# Antibody Fv substitutions against a BclA C-terminal domain-containing protein

The target was a BclA C-terminal domain-containing protein from Bacillaceae.

Target sequence: MTLTNNINFNGPLGNCCPDNEPASSVTIHSMYASNTIGTAITVLLGGATNITLPSNQSLDGFIANGTNTIFTIPETGRYYLTYQINTTASLGIGAGSRLLRNGSTAIPGSIVRPIVSTATFNNDLITNFTAGNTVSLQLFSSILLTATLLSTAGSVGAALTIIRIE

Starting Fv, numbered sequentially along each chain: VH: EVQLVESGAEVKKPGSSVKVSCKASGYTFRDSPIHWVRQAPGQGLEWMGGISLYIDDTYYAQKFQGRVTITADESTSTAYMELSSLRSEDTAVYYCARRGSNSHPGMDVWGQGTTVTVSS VL: QSALTQPASVSGSLGQSVTISCTGTSSDFEDLKMVSWYQQHPGKAPNLMIYETKRASGVSNRFSGSKSGNTASLTISGLQAEDEADYYCSSIPENHDIVFGGGTKLTVL

All structures and binding effects here were predicted by computation, and none was measured.

## VL Asn95→Phe

This CDR-L3 substitution was predicted to weaken binding greatly. Asn95 had only grazed target Ile143 and Leu144, and with phenylalanine the Fv could not be placed reliably on the target. Although those neighbours are hydrophobic, a bulky ring may not have fitted this part of the loop.

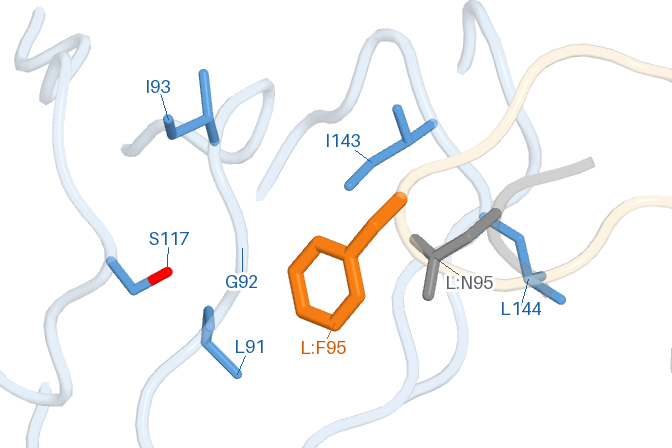
VL Asn95→Phe, with the old side chain in gray, the new one in orange, and target Leu91, Gly92, Ile93, Ser117, Ile143 and Leu144 in blue. Only one of the repeated predictions is pictured each time, with dashes for its possible hydrogen bonds; the description keeps to bonds found in a majority of the models.

## VH Arg99→Ile

Predicted affinity fell sharply with isoleucine at this CDR-H3 position. Arg99 had rested against target Leu44 and hydrogen-bonded to the backbone of target Leu45. The mutant had no dependable binding mode, perhaps because a short, branched hydrocarbon offers neither arginine's reach nor its hydrogen-bond donors.

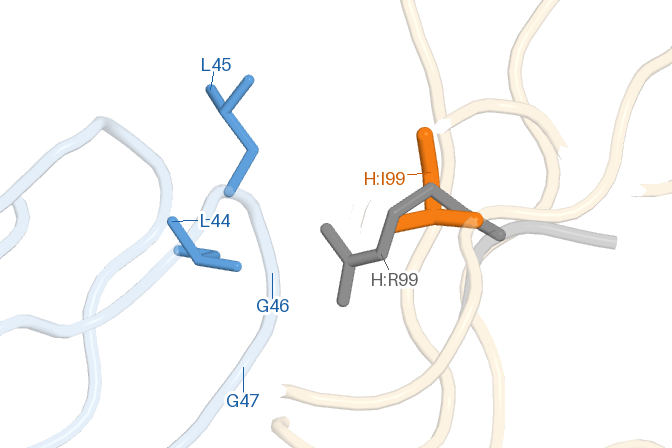
VH Arg99→Ile beside target Leu44, Leu45, Gly46 and Gly47.

## VL Met34→Tyr

Tyrosine in this CDR-L1 position was predicted to strengthen binding. Methionine had contacted only target Leu44, whereas tyrosine also reached target Thr42 and Leu144. Its flat ring probably covered this largely hydrophobic patch more fully. Elsewhere, target Arg113 gained a hydrogen bond to the VH Ile55 backbone and lost its packing against VH Asp57. This mutant became the parent sequence.

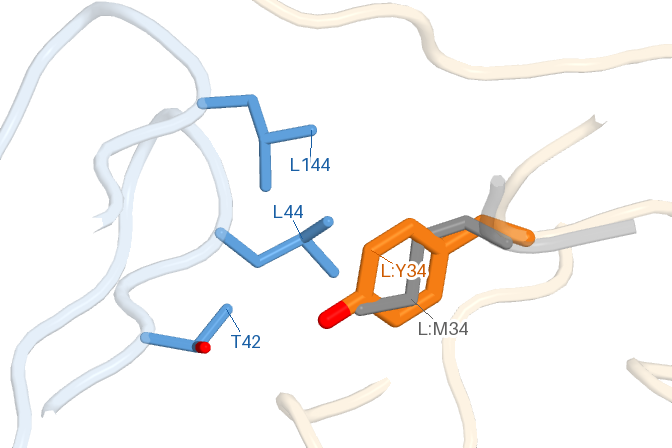
VL Met34→Tyr with target Thr42, Leu44 and Leu144.

## VH Ser32→His

This CDR-H1 substitution was expected to hurt badly. Neither residue made steady contact with the target, so the effect seemed indirect. VH Pro105 gained contact with target Leu44, but VH Trp47 and VL Ile92 both left target Leu45, and VL Glu94 lost its hydrogen bond to target Thr146.

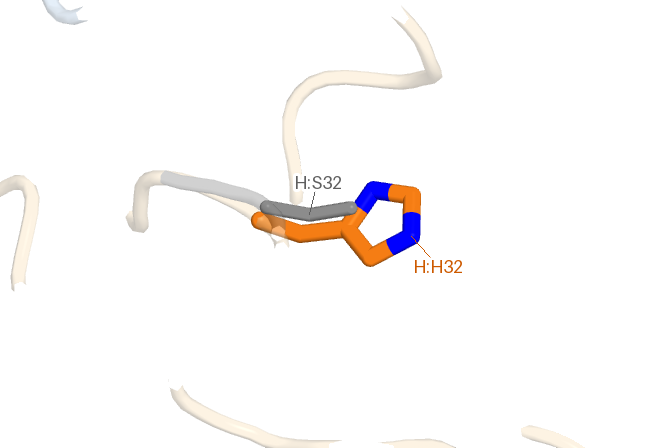
VH Ser32→His, with no target residue near enough to draw.

## VH Arg99→Ile with VL Tyr34 in place

Repeated on the new parent sequence, this substitution again caused a large fall in predicted affinity. Isoleucine kept neither arginine's packing against target Leu44 nor its hydrogen bond to the target Leu45 backbone. VL Ile92 and VL Ile98 also lost contact with that same Leu45, although VH Pro105 reached target Leu44. Arginine may therefore have held the target loop where other side chains could meet it.

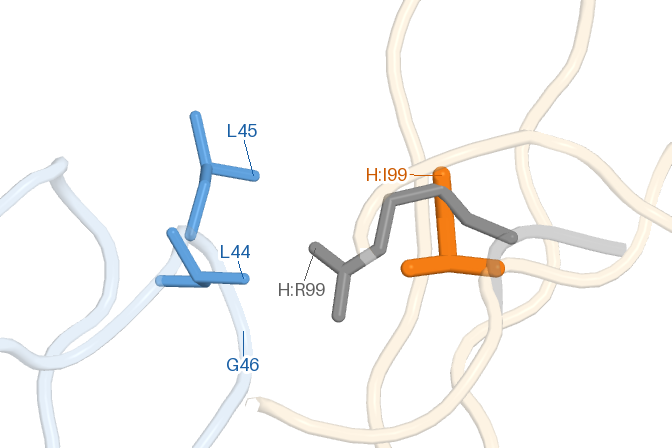
VH Arg99→Ile near target Leu44, Leu45 and Gly46.

## VL Pro93→Leu

Leucine here in CDR-L3 was predicted to weaken binding severely. Proline had only brushed target Leu144, yet its replacement left no reliably modelled complex. Proline restricts the backbone, so its value may have lain in shaping the loop.

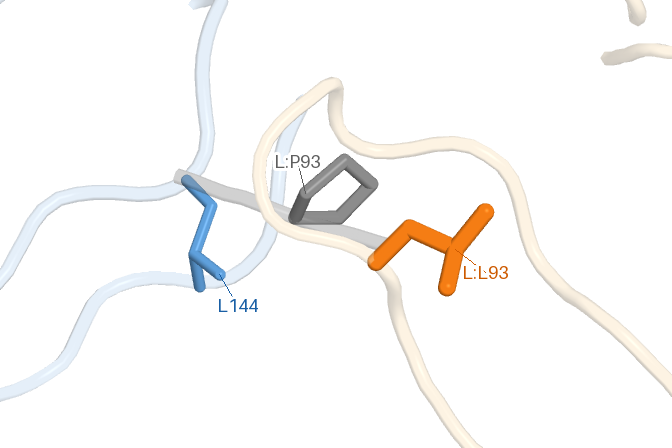
VL Pro93→Leu next to target Leu144.

## VL Tyr34→Trp

Predicted affinity dropped steeply when the CDR-L1 tyrosine became tryptophan. The larger ring still contacted target Thr42, Leu44 and Leu144, and the only loss was the packing of VL Glu94 against target Thr146. The contacts did not explain so large a drop, though extra bulk or the missing hydroxyl may have mattered.

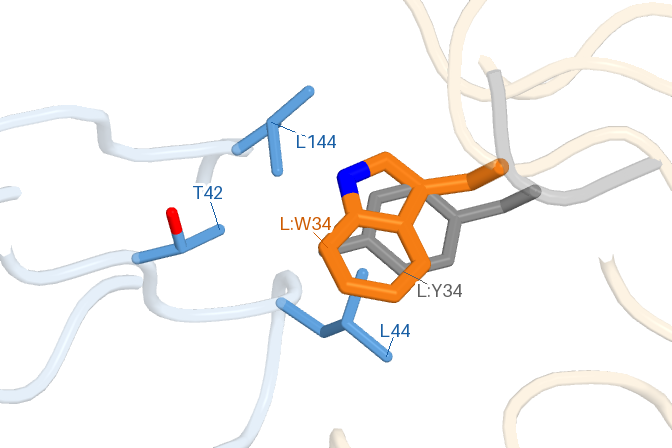
VL Tyr34→Trp with target Thr42, Leu44 and Leu144.

## VH Tyr59→Val

Valine at this CDR-H2 position was expected to hurt greatly. Tyrosine had lain across target Leu45, Gly46 and Ser142, and the mutant could not be positioned with confidence. Valine was probably too short to span these separate stretches of the target.

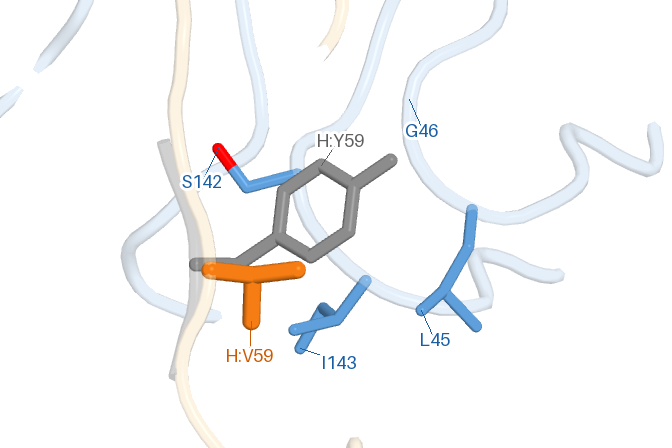
VH Tyr59→Val beside target Leu45, Gly46, Ser142 and Ile143.

## VH Tyr54→Asp

This CDR-H2 mutant fell far below the parent sequence in predicted affinity. Aspartate kept the hydrogen bond from its backbone to target Arg98 and added a salt bridge to that residue. However, it gave up tyrosine's packing against target Gly47 and Ala48 and its hydrogen bond to target Gln138. VH Ile55, Asp56 and Tyr59 also lost contacts with target Gly47, Arg113 and Ser142, respectively. The charge pair apparently could not compensate for a looser fit along the loop.

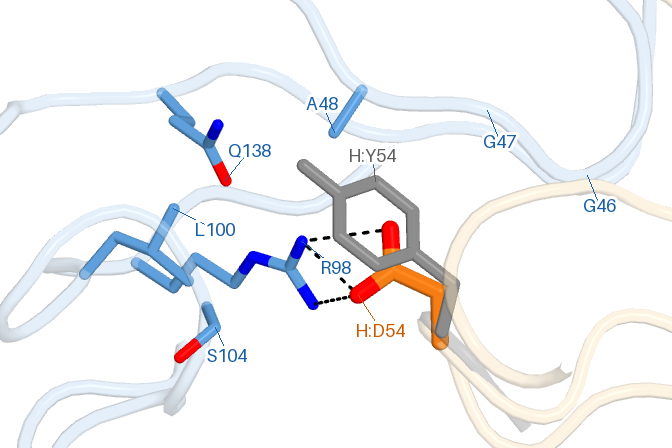
VH Tyr54→Asp among target residues including Gly47, Ala48, Arg98 and Gln138.

## VH Asn102→His and VL Asn95→Ser

Together, these CDR-H3 and CDR-L3 substitutions raised predicted affinity. VH Asn102 had packed against target Leu44 and hydrogen-bonded to target Thr49 and the backbones of target Leu44 and Ala48. Histidine retained only the Ala48 bond and leaned on target Gly47, while VH Pro105 replaced VH Arg99 against target Leu44.

VL Ser95 turned asparagine's glancing contact with target Leu144 into a backbone-to-backbone hydrogen bond, and VL Glu94 traded packing against target Thr146 for a bond to its backbone. A small residue may have let CDR-L3 settle closer, which would fit the phenylalanine result, but neither substitution could be credited alone. Both entered the parent sequence.

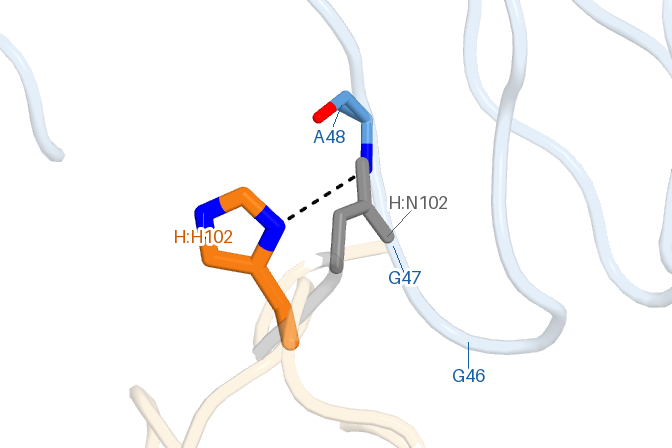
VH Asn102→His near target Gly46, Gly47 and Ala48, with the old binder overlaid on the new pose.

## VH His104→Asn

Asparagine here in CDR-H3 was predicted to weaken binding drastically. Histidine had touched target Leu44 only lightly, but the mutant yielded no trustworthy placement. So marginal a contact did not explain the result, and a role in supporting the loop remained a guess.

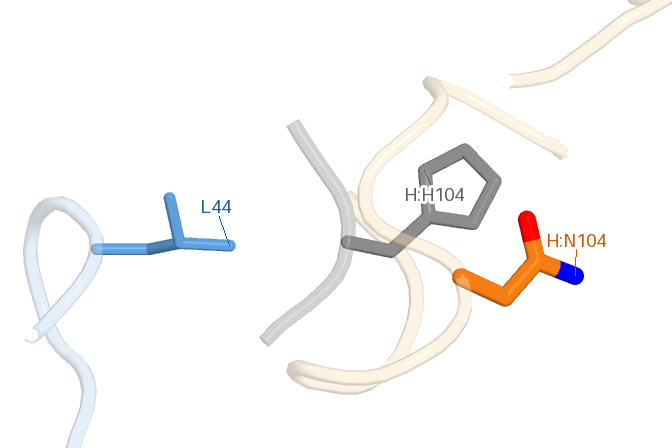
VH His104→Asn beside target Leu44.

## VL His96→Asn

This CDR-L3 substitution was expected to help. Neither residue touched the target consistently. Elsewhere, VH Arg99 regained its packing against target Leu44, while VH Tyr54 lost contact with target Ala48. Any benefit appeared indirect, and the contacts left its cause unclear. Asn96 was carried into the parent sequence.

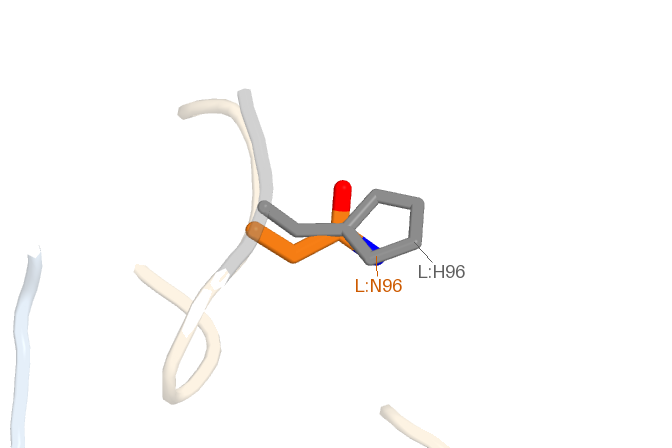
VL His96→Asn, with no target residue close enough to show.

## VL Pro93→Gly

Predicted affinity fell with glycine at this CDR-L3 position. Proline's faint contact with target Leu144 disappeared, as did the VL Ser95 backbone bond to that residue and the packing of VL Ile98 against target Leu45. New contacts, including VL Asn96 with target Ile143 and VH Ile55 with target Ser142, evidently did not compensate. As with leucine, the result suggested that the loop relied on proline's constraint.

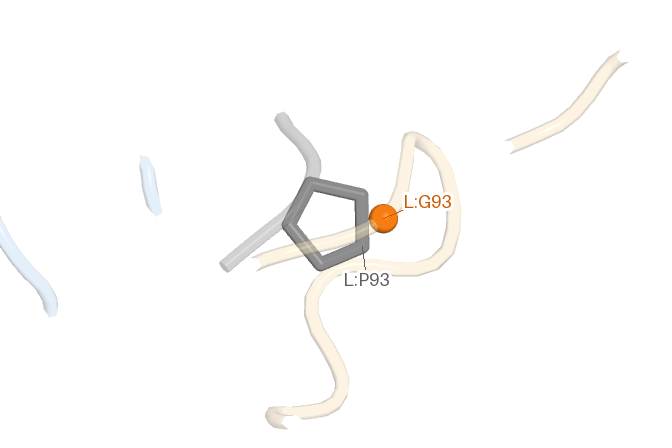
VL Pro93→Gly, with no target residue within drawing range.

## VH Tyr59→His

Histidine at this CDR-H2 position was predicted to weaken binding. It contacted target Ile143 in place of target Leu45, Gly46 and Ser142. VH Trp47 also left target Leu45, and the salt bridge between VH Asp57 and target Arg113 broke. Like valine, the smaller ring seemed unable to cover the surface that tyrosine had spanned.

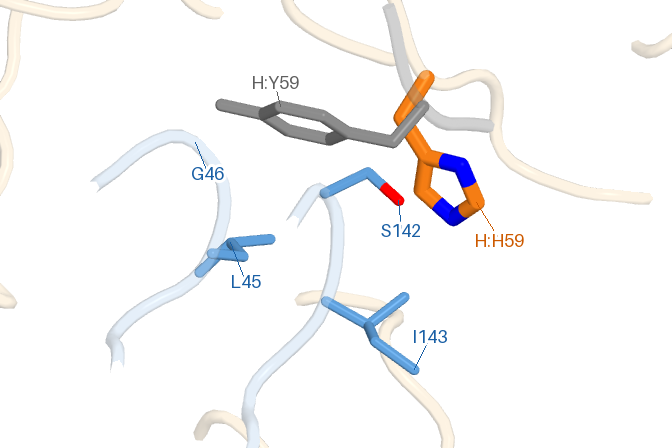
VH Tyr59→His with target Leu45, Gly46, Ser142 and Ile143.

## VH His104→Asn with VL Asn96 in place

On the updated parent sequence, this substitution was again expected to hurt severely. Both residues merely skimmed target Leu44. VH Tyr54 even regained target Ala48, and VH Asp57 added a hydrogen bond to target Ser142, so the contacts did not account for the loss.

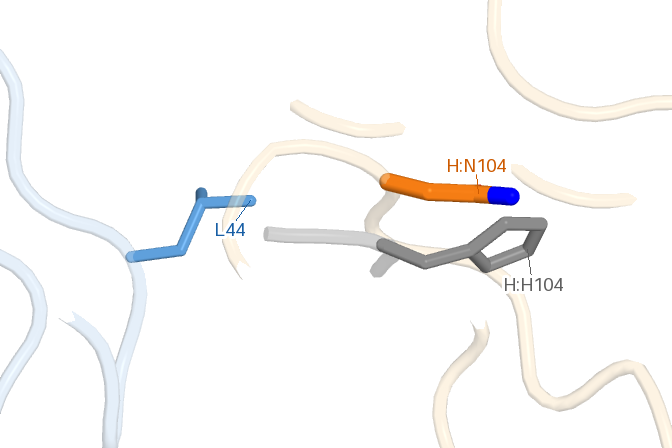
VH His104→Asn next to target Leu44.

## The resulting Fv

The best design combined VH Asn102→His with VL Met34→Tyr, Asn95→Ser and His96→Asn. Its interface was modelled with confidence, and its predicted binding was far stronger than that of the starting Fv.

Final sequence: VH: EVQLVESGAEVKKPGSSVKVSCKASGYTFRDSPIHWVRQAPGQGLEWMGGISLYIDDTYYAQKFQGRVTITADESTSTAYMELSSLRSEDTAVYYCARRGSHSHPGMDVWGQGTTVTVSS VL: QSALTQPASVSGSLGQSVTISCTGTSSDFEDLKYVSWYQQHPGKAPNLMIYETKRASGVSNRFSGSKSGNTASLTISGLQAEDEADYYCSSIPESNDIVFGGGTKLTVL

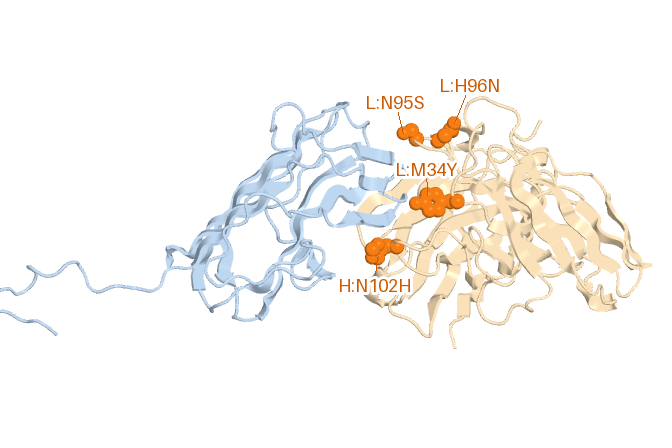
The whole final complex, with the target in pale blue, the binder in pale orange and side chains that differ from the start as orange spheres.

## What this target wants from a binder

The predictions favored hydrophobic cover over the target's leucines. VH Trp47 and Tyr59 joined VL Ile92 and Ile98 around target Leu45, while VL Tyr34 bridged target Leu44 and Leu144. Tyrosine was preferred over methionine or tryptophan at VL 34, over valine or histidine at VH 59, and over aspartate at VH 54.

They also favored hydrogen bonds to the target's backbone: from VH Ser52 to Gly46, from the long donor VH Arg99 to Leu45, and from VL Glu94 and Ser95 to Thr146 and Leu144, respectively. Acidic VH Asp57 paired with target Arg113. The small serine at VL 95 was favored together with histidine at VH 102, and asparagine was preferred to histidine at VL 96.

The predictions argued against a bulky ring at VL 95 and against trading aromatic packing for a salt bridge at VH 54. They also favored keeping VL Pro93, VH Ser32 and VH His104, where every replacement tried lowered predicted affinity despite little or no direct contact with the target.